# Mutating a nanobody against a phage tail assembly protein

The surface this nanobody covers, on a phage tail assembly protein from Enterobacteriaceae, is largely nonpolar. Strands joined by a glycine-rich turn present tyrosine, methionine and isoleucine side chains. Nearby, a helix displays a tryptophan and leads into a hydrophobic stretch at the end of the chain.

Target sequence: MESENTIILKKPITAHGEELKELTFREPTGKDIRKNGWPYTMSAGGNIILSGPVIAAYIQDLAGVNPAAVDSMHPTDVNTVGWKIAGFFLVD

Starting nanobody: QVQLVESGGGLVQAGGSLRLSCAASGRTSSIIKMGWFRQAPGKERDIVAAILVKSGETYYADSVKGRFTISRDNAKNTVYLQMNSLKPEDTAVYYCNADRLSEDTFPPIDSWGQGTQVTVSS

Predicted complex (target, then binder):
């Protein structure tokens, strides 16, 4: 059973010399926002659009993984994780 | 699943005002955005206004800025559209919309109301 803040990866990655089949995210704080900004914007038409570079930064900080690990993630996993991260800011 | 019920539409003279309401029920805790769209005969359904549930950030189409105000009552899961200085061009069916994001939902899934007619006579 997945924890609320854990995402199972479609493709495992290597971080810090270990294979990771899932990522677990701490909740963001005001310090994270000051450092990284918001992981989404509202576009013309009122749509919520994820900010890819900001999402990548949040993955590093919230899951405690190095930049190379994030760079190696399958794009589908980045999108899934991106919406999970944005959810911290969007779901009440 | 989320159910959305609109009310408040009707016939009004140009320059007048109306207030639309949309009550959400069902799985409302996962709603991340609510909004209003409108569709005039022969046209596509277009965004009018939206509000992010958690932050309260709003969006307005250029054609309604300064005249329409979206707001939300968190305790009642209800969003409102205050429409002032109405013009005949605002005549349309107005639809309430909600985007929902849950642990198993990716990307967000939207829900729509049945619509309420607004007619602005000159």
């Amino acid at each position: 059973m997945e924890s609320e803040n854990t995402i199972i990866l479609k493709k495992p990655i290597t971080a810090h010399g270990e294979e990771l089949k899932e990522l677990t995210f701490r909740e963001p704080t005001g310090k994270d926002i000051r450092k990284n900004g918001w992981p989404y914007t509202m576009s013309a038409g009122g749509n919520i659009i994820l900010s890819g570079p900001v999402i990548a930064a949040y993955i590093q900080d919230l899951a405690g993984v190095n930049p190379a690990a994030v760079d190696s993630m399958h794009p589908t996993d980045v999108n899934t994780v991106g919406w999970k991260i944005a959810g911290f800011f969007l779901v009440d | 699943q989320v159910q959305l019920v609109e009310s408040g539409g009707g016939l009004v003279q140009a320059g007048g005002s109306l207030r639309l309401s949309c009550a959400a029920s069902g799985r409302t805790s996962s709603i991340i955005k609510m909004g209003w769209f409108r569709q005039a005969p022969g046209k596509e359904r277009d965004i009018v206004a939206a509000i992010l549930v958690k932050s309260g950030e709003t969006y307005y189409a250029d054609s309604v800025k300064g005249r329409f105000t979206i707001s939300r009552d968190n305790a009642k899961n209800t969003v409102y559209l205050q429409m002032n200085s109405l013009k005949p061009e605002d005549t349309a069916v107005y639809y309430c919309n909600a985007d929902r994001l849950s642990e198993d939902t990716f990307p967000p899934i939207d829900s729509w109301g049945q619509g309420t007619q607004v007619t602005v006579s000159s």

Numbering runs sequentially along each chain and follows no antibody scheme. All structures and mutation effects here are inferred from computed predictions, and none is measured. Each variant is made from the best design so far, the incumbent, and compared with it.

## Lys54→Tyr

What Lys54→Tyr does is reduce predicted binding. In CDR2, the lysine hydrogen-bonds to the backbone of target Phe88 and touches Phe89, Leu90 and Asp92. Tyrosine bonds to the target's Val91 backbone instead, reaches Trp38 and leaves Asp92. The ring may not compensate for losing the original bond and a positive charge near the target's acidic end.

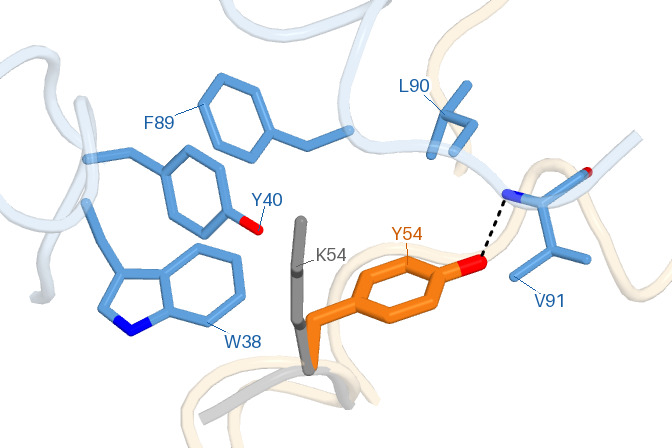
Lys54→Tyr, with the old binder overlaid on the new pose, shows the old side chain in gray, the new in orange, and target Trp38, Phe89, Leu90 and Val91 in blue. These views use one predicted model apiece and draw its polar contacts as dashes; the discussion ignores those that don't recur across predictions.

## Pro107→Leu

The binding outlook for Pro107→Leu is likely positive. Both residues rest against target Trp83, while neighboring binder Phe106 loses target Thr80. Leucine may cover the tryptophan ring better or relax the CDR3 backbone, though the contacts do not settle this. The variant becomes the incumbent.

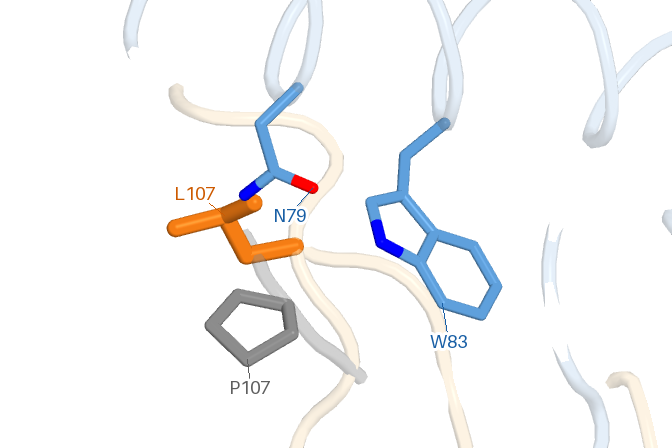
Pro107→Leu is shown beside target Asn79 and Trp83.

## Leu52→Met and Glu57→Met

Applied to this binder, Leu52→Met and Glu57→Met are predicted to be detrimental to binding. In CDR2, Leu52 nestles against target Tyr40, Met42 and Ile48, and methionine gives up Tyr40. Binder position 57 loses target Met42, and binder Tyr59 loses the target's turn, Ala44 to Gly46. This variant alone cannot apportion the cost.

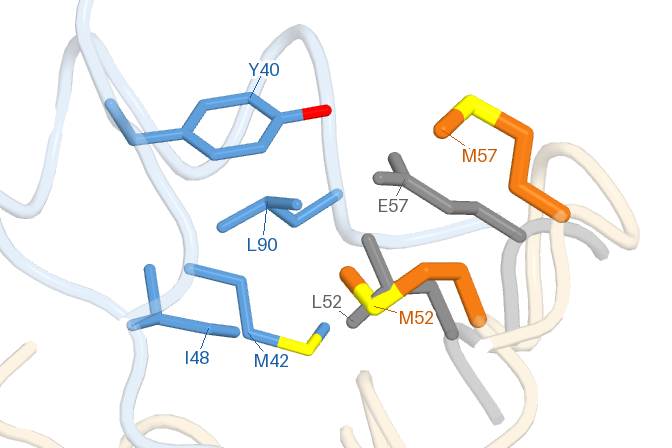
Leu52→Met and Glu57→Met appear with target Tyr40, Met42, Ile48 and Leu90.

## Ser29→Gly and Thr105→Ser

For the variant with Ser29→Gly and Thr105→Ser, predicted binding strength stays about level. Binder position 29 grazes target Val91, adding Asp92 as glycine, and position 105 grazes target Thr80 either way. Such marginal contacts probably contribute little. Neither mutation is kept.

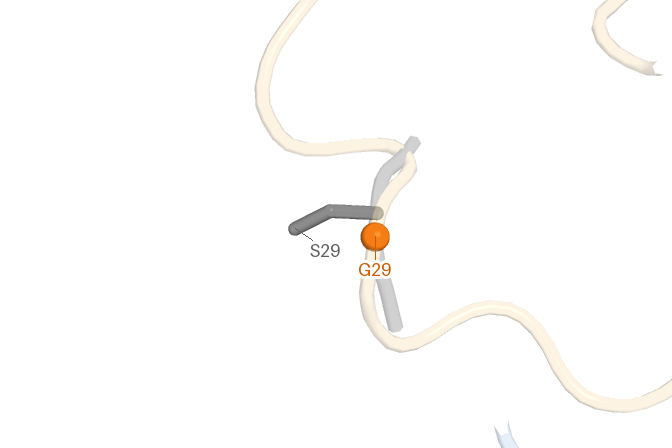
Ser29→Gly is shown with no target residue near enough to draw.

## Leu52→Tyr

In mutant Leu52→Tyr, predicted target binding is greatly diminished. Tyrosine gains a hydrogen bond to the backbone of target Gly46 but loses Tyr40. Binder Ile32 also parts from target Ile48, and binder Tyr59 from target Gly46. The larger ring seems to disturb more packing than its hydrogen bond repays.

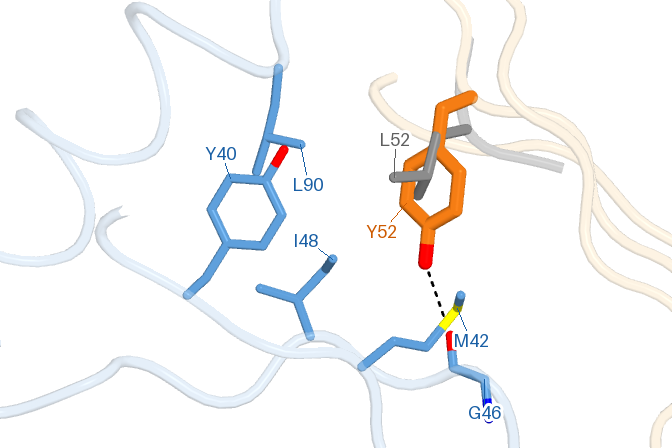
Leu52→Tyr appears among target Tyr40, Met42, Gly46 and Ile48.

## Ala50→Gly and Lys54→Tyr

Introduced together, Ala50→Gly and Lys54→Tyr are a large setback for predicted binding. Binder position 50 only brushes target Met42 in either form. Tyrosine again trades the backbone bond at target Phe88 for one at Val91, and binder Leu52 gains target Thr41 but loses Ile48. Glycine may add to the damage by loosening CDR2, but it is not tested alone.

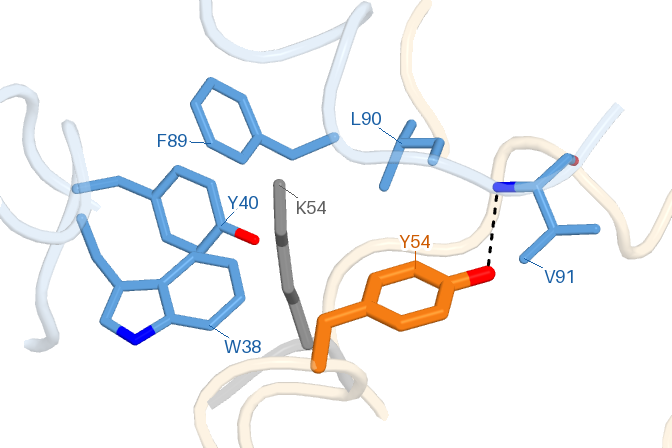
Lys54→Tyr, with the old binder overlaid on the new pose, appears near target Trp38, Phe89, Leu90 and Val91.

## Leu52→Met

What Leu52→Met does on its own is weaken modelled binding. Methionine retains target Met42 and Ile48 but again misses Tyr40, and binder Tyr59 loses target Gly45. Both side chains are hydrophobic and similar in size, so leucine's branched shape probably matters.

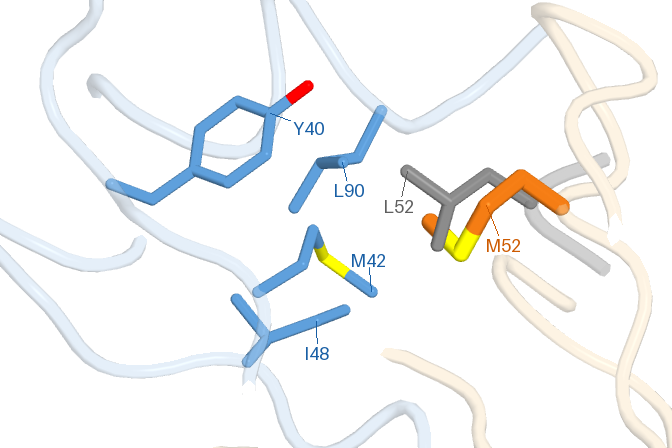
Leu52→Met is shown with target Tyr40, Met42, Ile48 and Leu90.

## Leu107→Phe

The binding outlook for Leu107→Phe is likely neutral. Phenylalanine keeps target Trp83 and adds Asn79, while binder Phe106 regains target Thr80. Leucine may already supply the useful nonpolar contact here, and it stays in the incumbent.

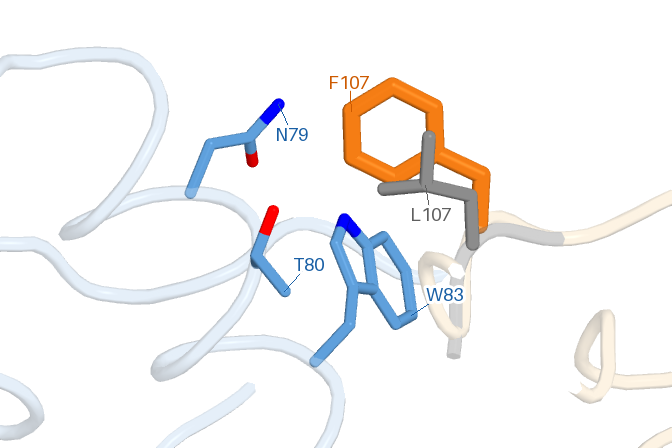
Leu107→Phe appears beside target Asn79, Thr80 and Trp83.

## Phe106→His

Applied to the incumbent, Phe106→His is predicted to benefit binding. In the incumbent's CDR3, phenylalanine meets target Ile7, Trp83 and Lys84, whereas histidine meets Ile7 and Thr80. A smaller, more polar ring may suit the surroundings of the threonine, although no new hydrogen bond appears. The mutation is carried forward.

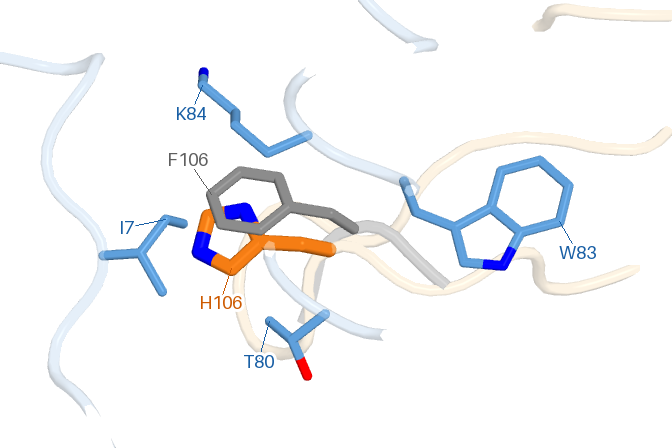
Phe106→His is shown with target Ile7, Thr80, Trp83 and Lys84.

## Leu52→Ala

For the Leu52→Ala variant, predicted binding strength shrinks. Alanine loses target Tyr40 and Ile48 and only skims Met42, probably leaving this hydrophobic patch underfilled. A new salt bridge between binder Arg72 and target Asp92 does not make up the difference.

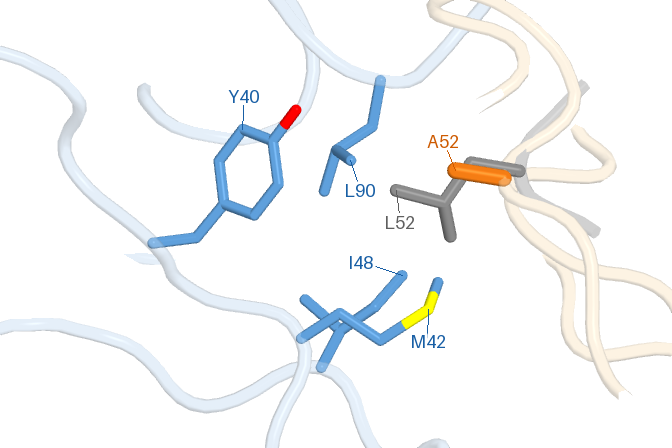
Leu52→Ala appears with target Tyr40, Met42, Ile48 and Leu90.

## Ser29→Asn and Asp99→Val

In the mutant carrying Ser29→Asn and Asp99→Val, predicted target binding is enhanced. Asparagine keeps a faint contact with target Val91 and adds one with Asp92, while binder position 99 has no stable target contact before or after. The contacts do not explain the gain, and neither mutation can be credited alone. Both join the incumbent.

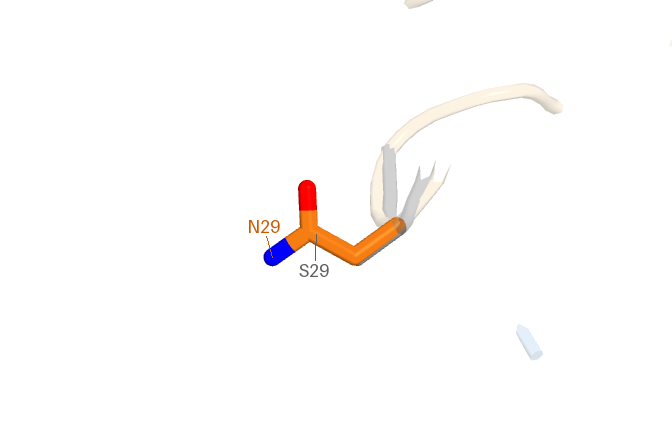
Ser29→Asn is shown with no target residue close enough to include.

## Ile31→Leu

Introduced into CDR1, Ile31→Leu is a neutral change for predicted binding. Both isomers only brush target Leu90 and Val91, so their branching probably matters little. The incumbent keeps isoleucine.

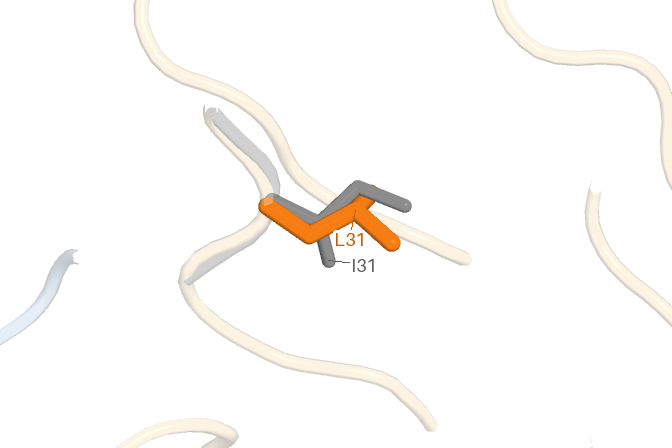
Ile31→Leu appears with no target residue within drawing range.

## Leu52→Pro and Tyr59→Glu

What Leu52→Pro and Tyr59→Glu do together is sharply reduce predicted binding. Proline loses target Tyr40 and Ile48. Binder Tyr59 lies along the target's turn and hydrogen-bonds to its Gly45 backbone, whereas glutamate touches only target Met42. Binder Lys54 and Glu57 lose contacts too. Proline may distort CDR2, and glutamate may cover the turn poorly, but their effects cannot be separated.

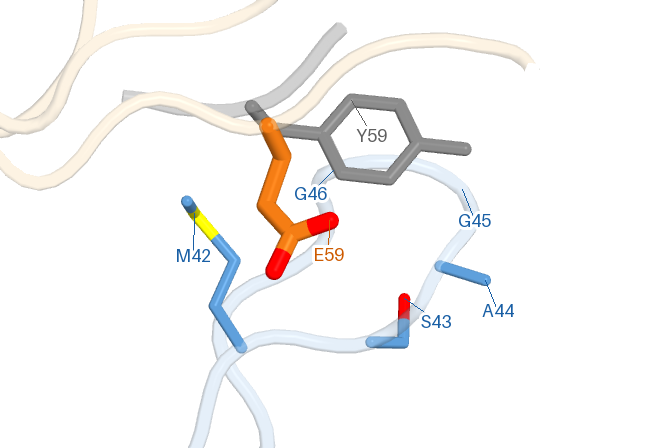
Tyr59→Glu is shown beside target Met42 through Gly46.

## Ser30→Leu

The binding outlook for Ser30→Leu is likely neutral. In CDR1, leucine turns a glancing contact with target Val91 into a full one, but extra packing here apparently adds little. Serine stays.

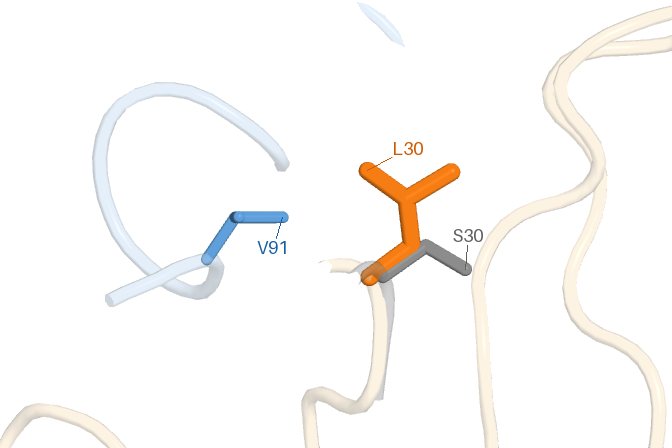
Ser30→Leu appears next to target Val91.

## Leu101→Thr

Applied to CDR3, Leu101→Thr is predicted to be detrimental to binding. Leucine leans on target Trp83, whereas threonine merely grazes Val91. Binder His106 shifts from target Thr80 to Trp83 and Lys84, and binder Lys54 loses target Val91. Threonine is probably too short or too polar to cover the tryptophan.

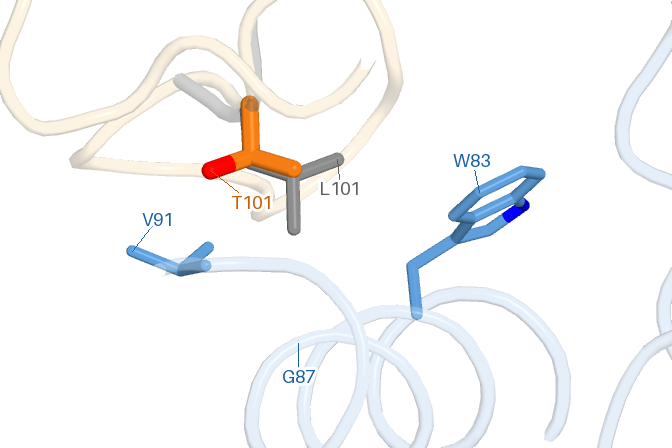
Leu101→Thr is shown with target Trp83, Gly87 and Val91.

## Leu52→Met and Leu101→Ile

For the variant with Leu52→Met and Leu101→Ile, predicted binding strength falls steeply. Methionine again loses target Tyr40, while isoleucine keeps Trp83. Binder Tyr59 gains a hydrogen bond to the target's Ala44 backbone, but binder Lys54 loses target Phe89 and Val91, and binder Glu57 loses target Met42. The drop exceeds that for methionine alone, yet the incumbent has changed since then, so isoleucine's share is uncertain.

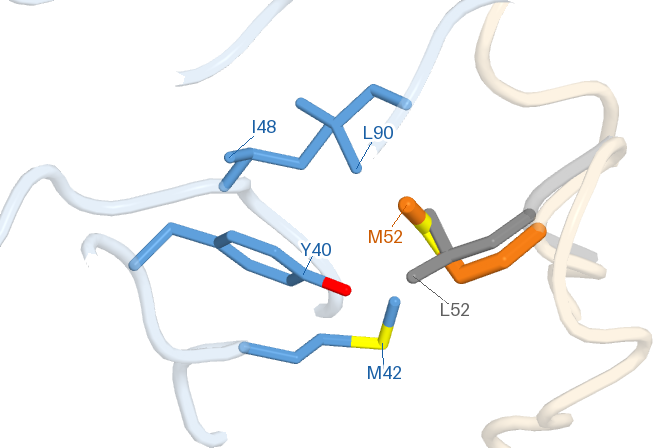
Leu52→Met appears among target Tyr40, Met42, Ile48 and Leu90.

## Tyr59→Leu

In mutant Tyr59→Leu, predicted target binding is roughly preserved. Leucine keeps target Ala44 and adds Met42, giving up Gly45, Gly46 and the backbone hydrogen bond. That bond seems dispensable when other nonpolar contact replaces it. The incumbent retains tyrosine.

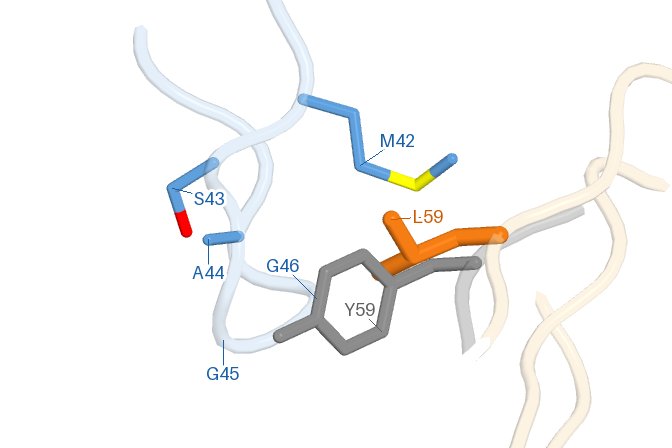
Tyr59→Leu is shown beside target Met42 through Gly46.

## The final design

The best design carries Ser29→Asn, Asp99→Val, Phe106→His and Pro107→Leu. It is predicted to bind far better than the starting nanobody, and its interface is modelled with confidence.

Final sequence: QVQLVESGGGLVQAGGSLRLSCAASGRTNSIIKMGWFRQAPGKERDIVAAILVKSGETYYADSVKGRFTISRDNAKNTVYLQMNSLKPEDTAVYYCNAVRLSEDTHLPIDSWGQGTQVTVSS

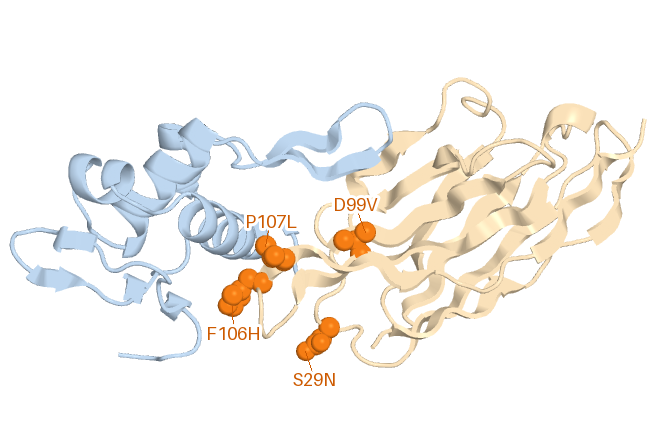
The final complex shows the target in pale blue and the binder in pale orange, with side chains that differ from the start as orange spheres.

## What this target wants from a binder

On the target's strands, the predictions favor leucine at binder position 52, spanning target Tyr40, Met42 and Ile48. Every replacement tried loses Tyr40. Binder position 59 accepts tyrosine or leucine beside the turn, while position 54 favors lysine, with its hydrogen bond to the target's Phe88 backbone. Binder Ile32, Lys33, Ile47 and Pro108 also contact the target, but their preferences are untested.

On the helix, the predictions favor nonpolar side chains around target Trp83: leucine at binder position 101, and leucine or phenylalanine at 107. Histidine is preferred to phenylalanine at binder position 106. Binder Asn29 and Val99 are favored as a pair, for reasons the contacts leave open.

The predictions argue against methionine, tyrosine or alanine at binder position 52, tyrosine at 54, threonine at 101, and proline at 52 combined with glutamate at 59. They give little reward for simply adding contacts at the margins.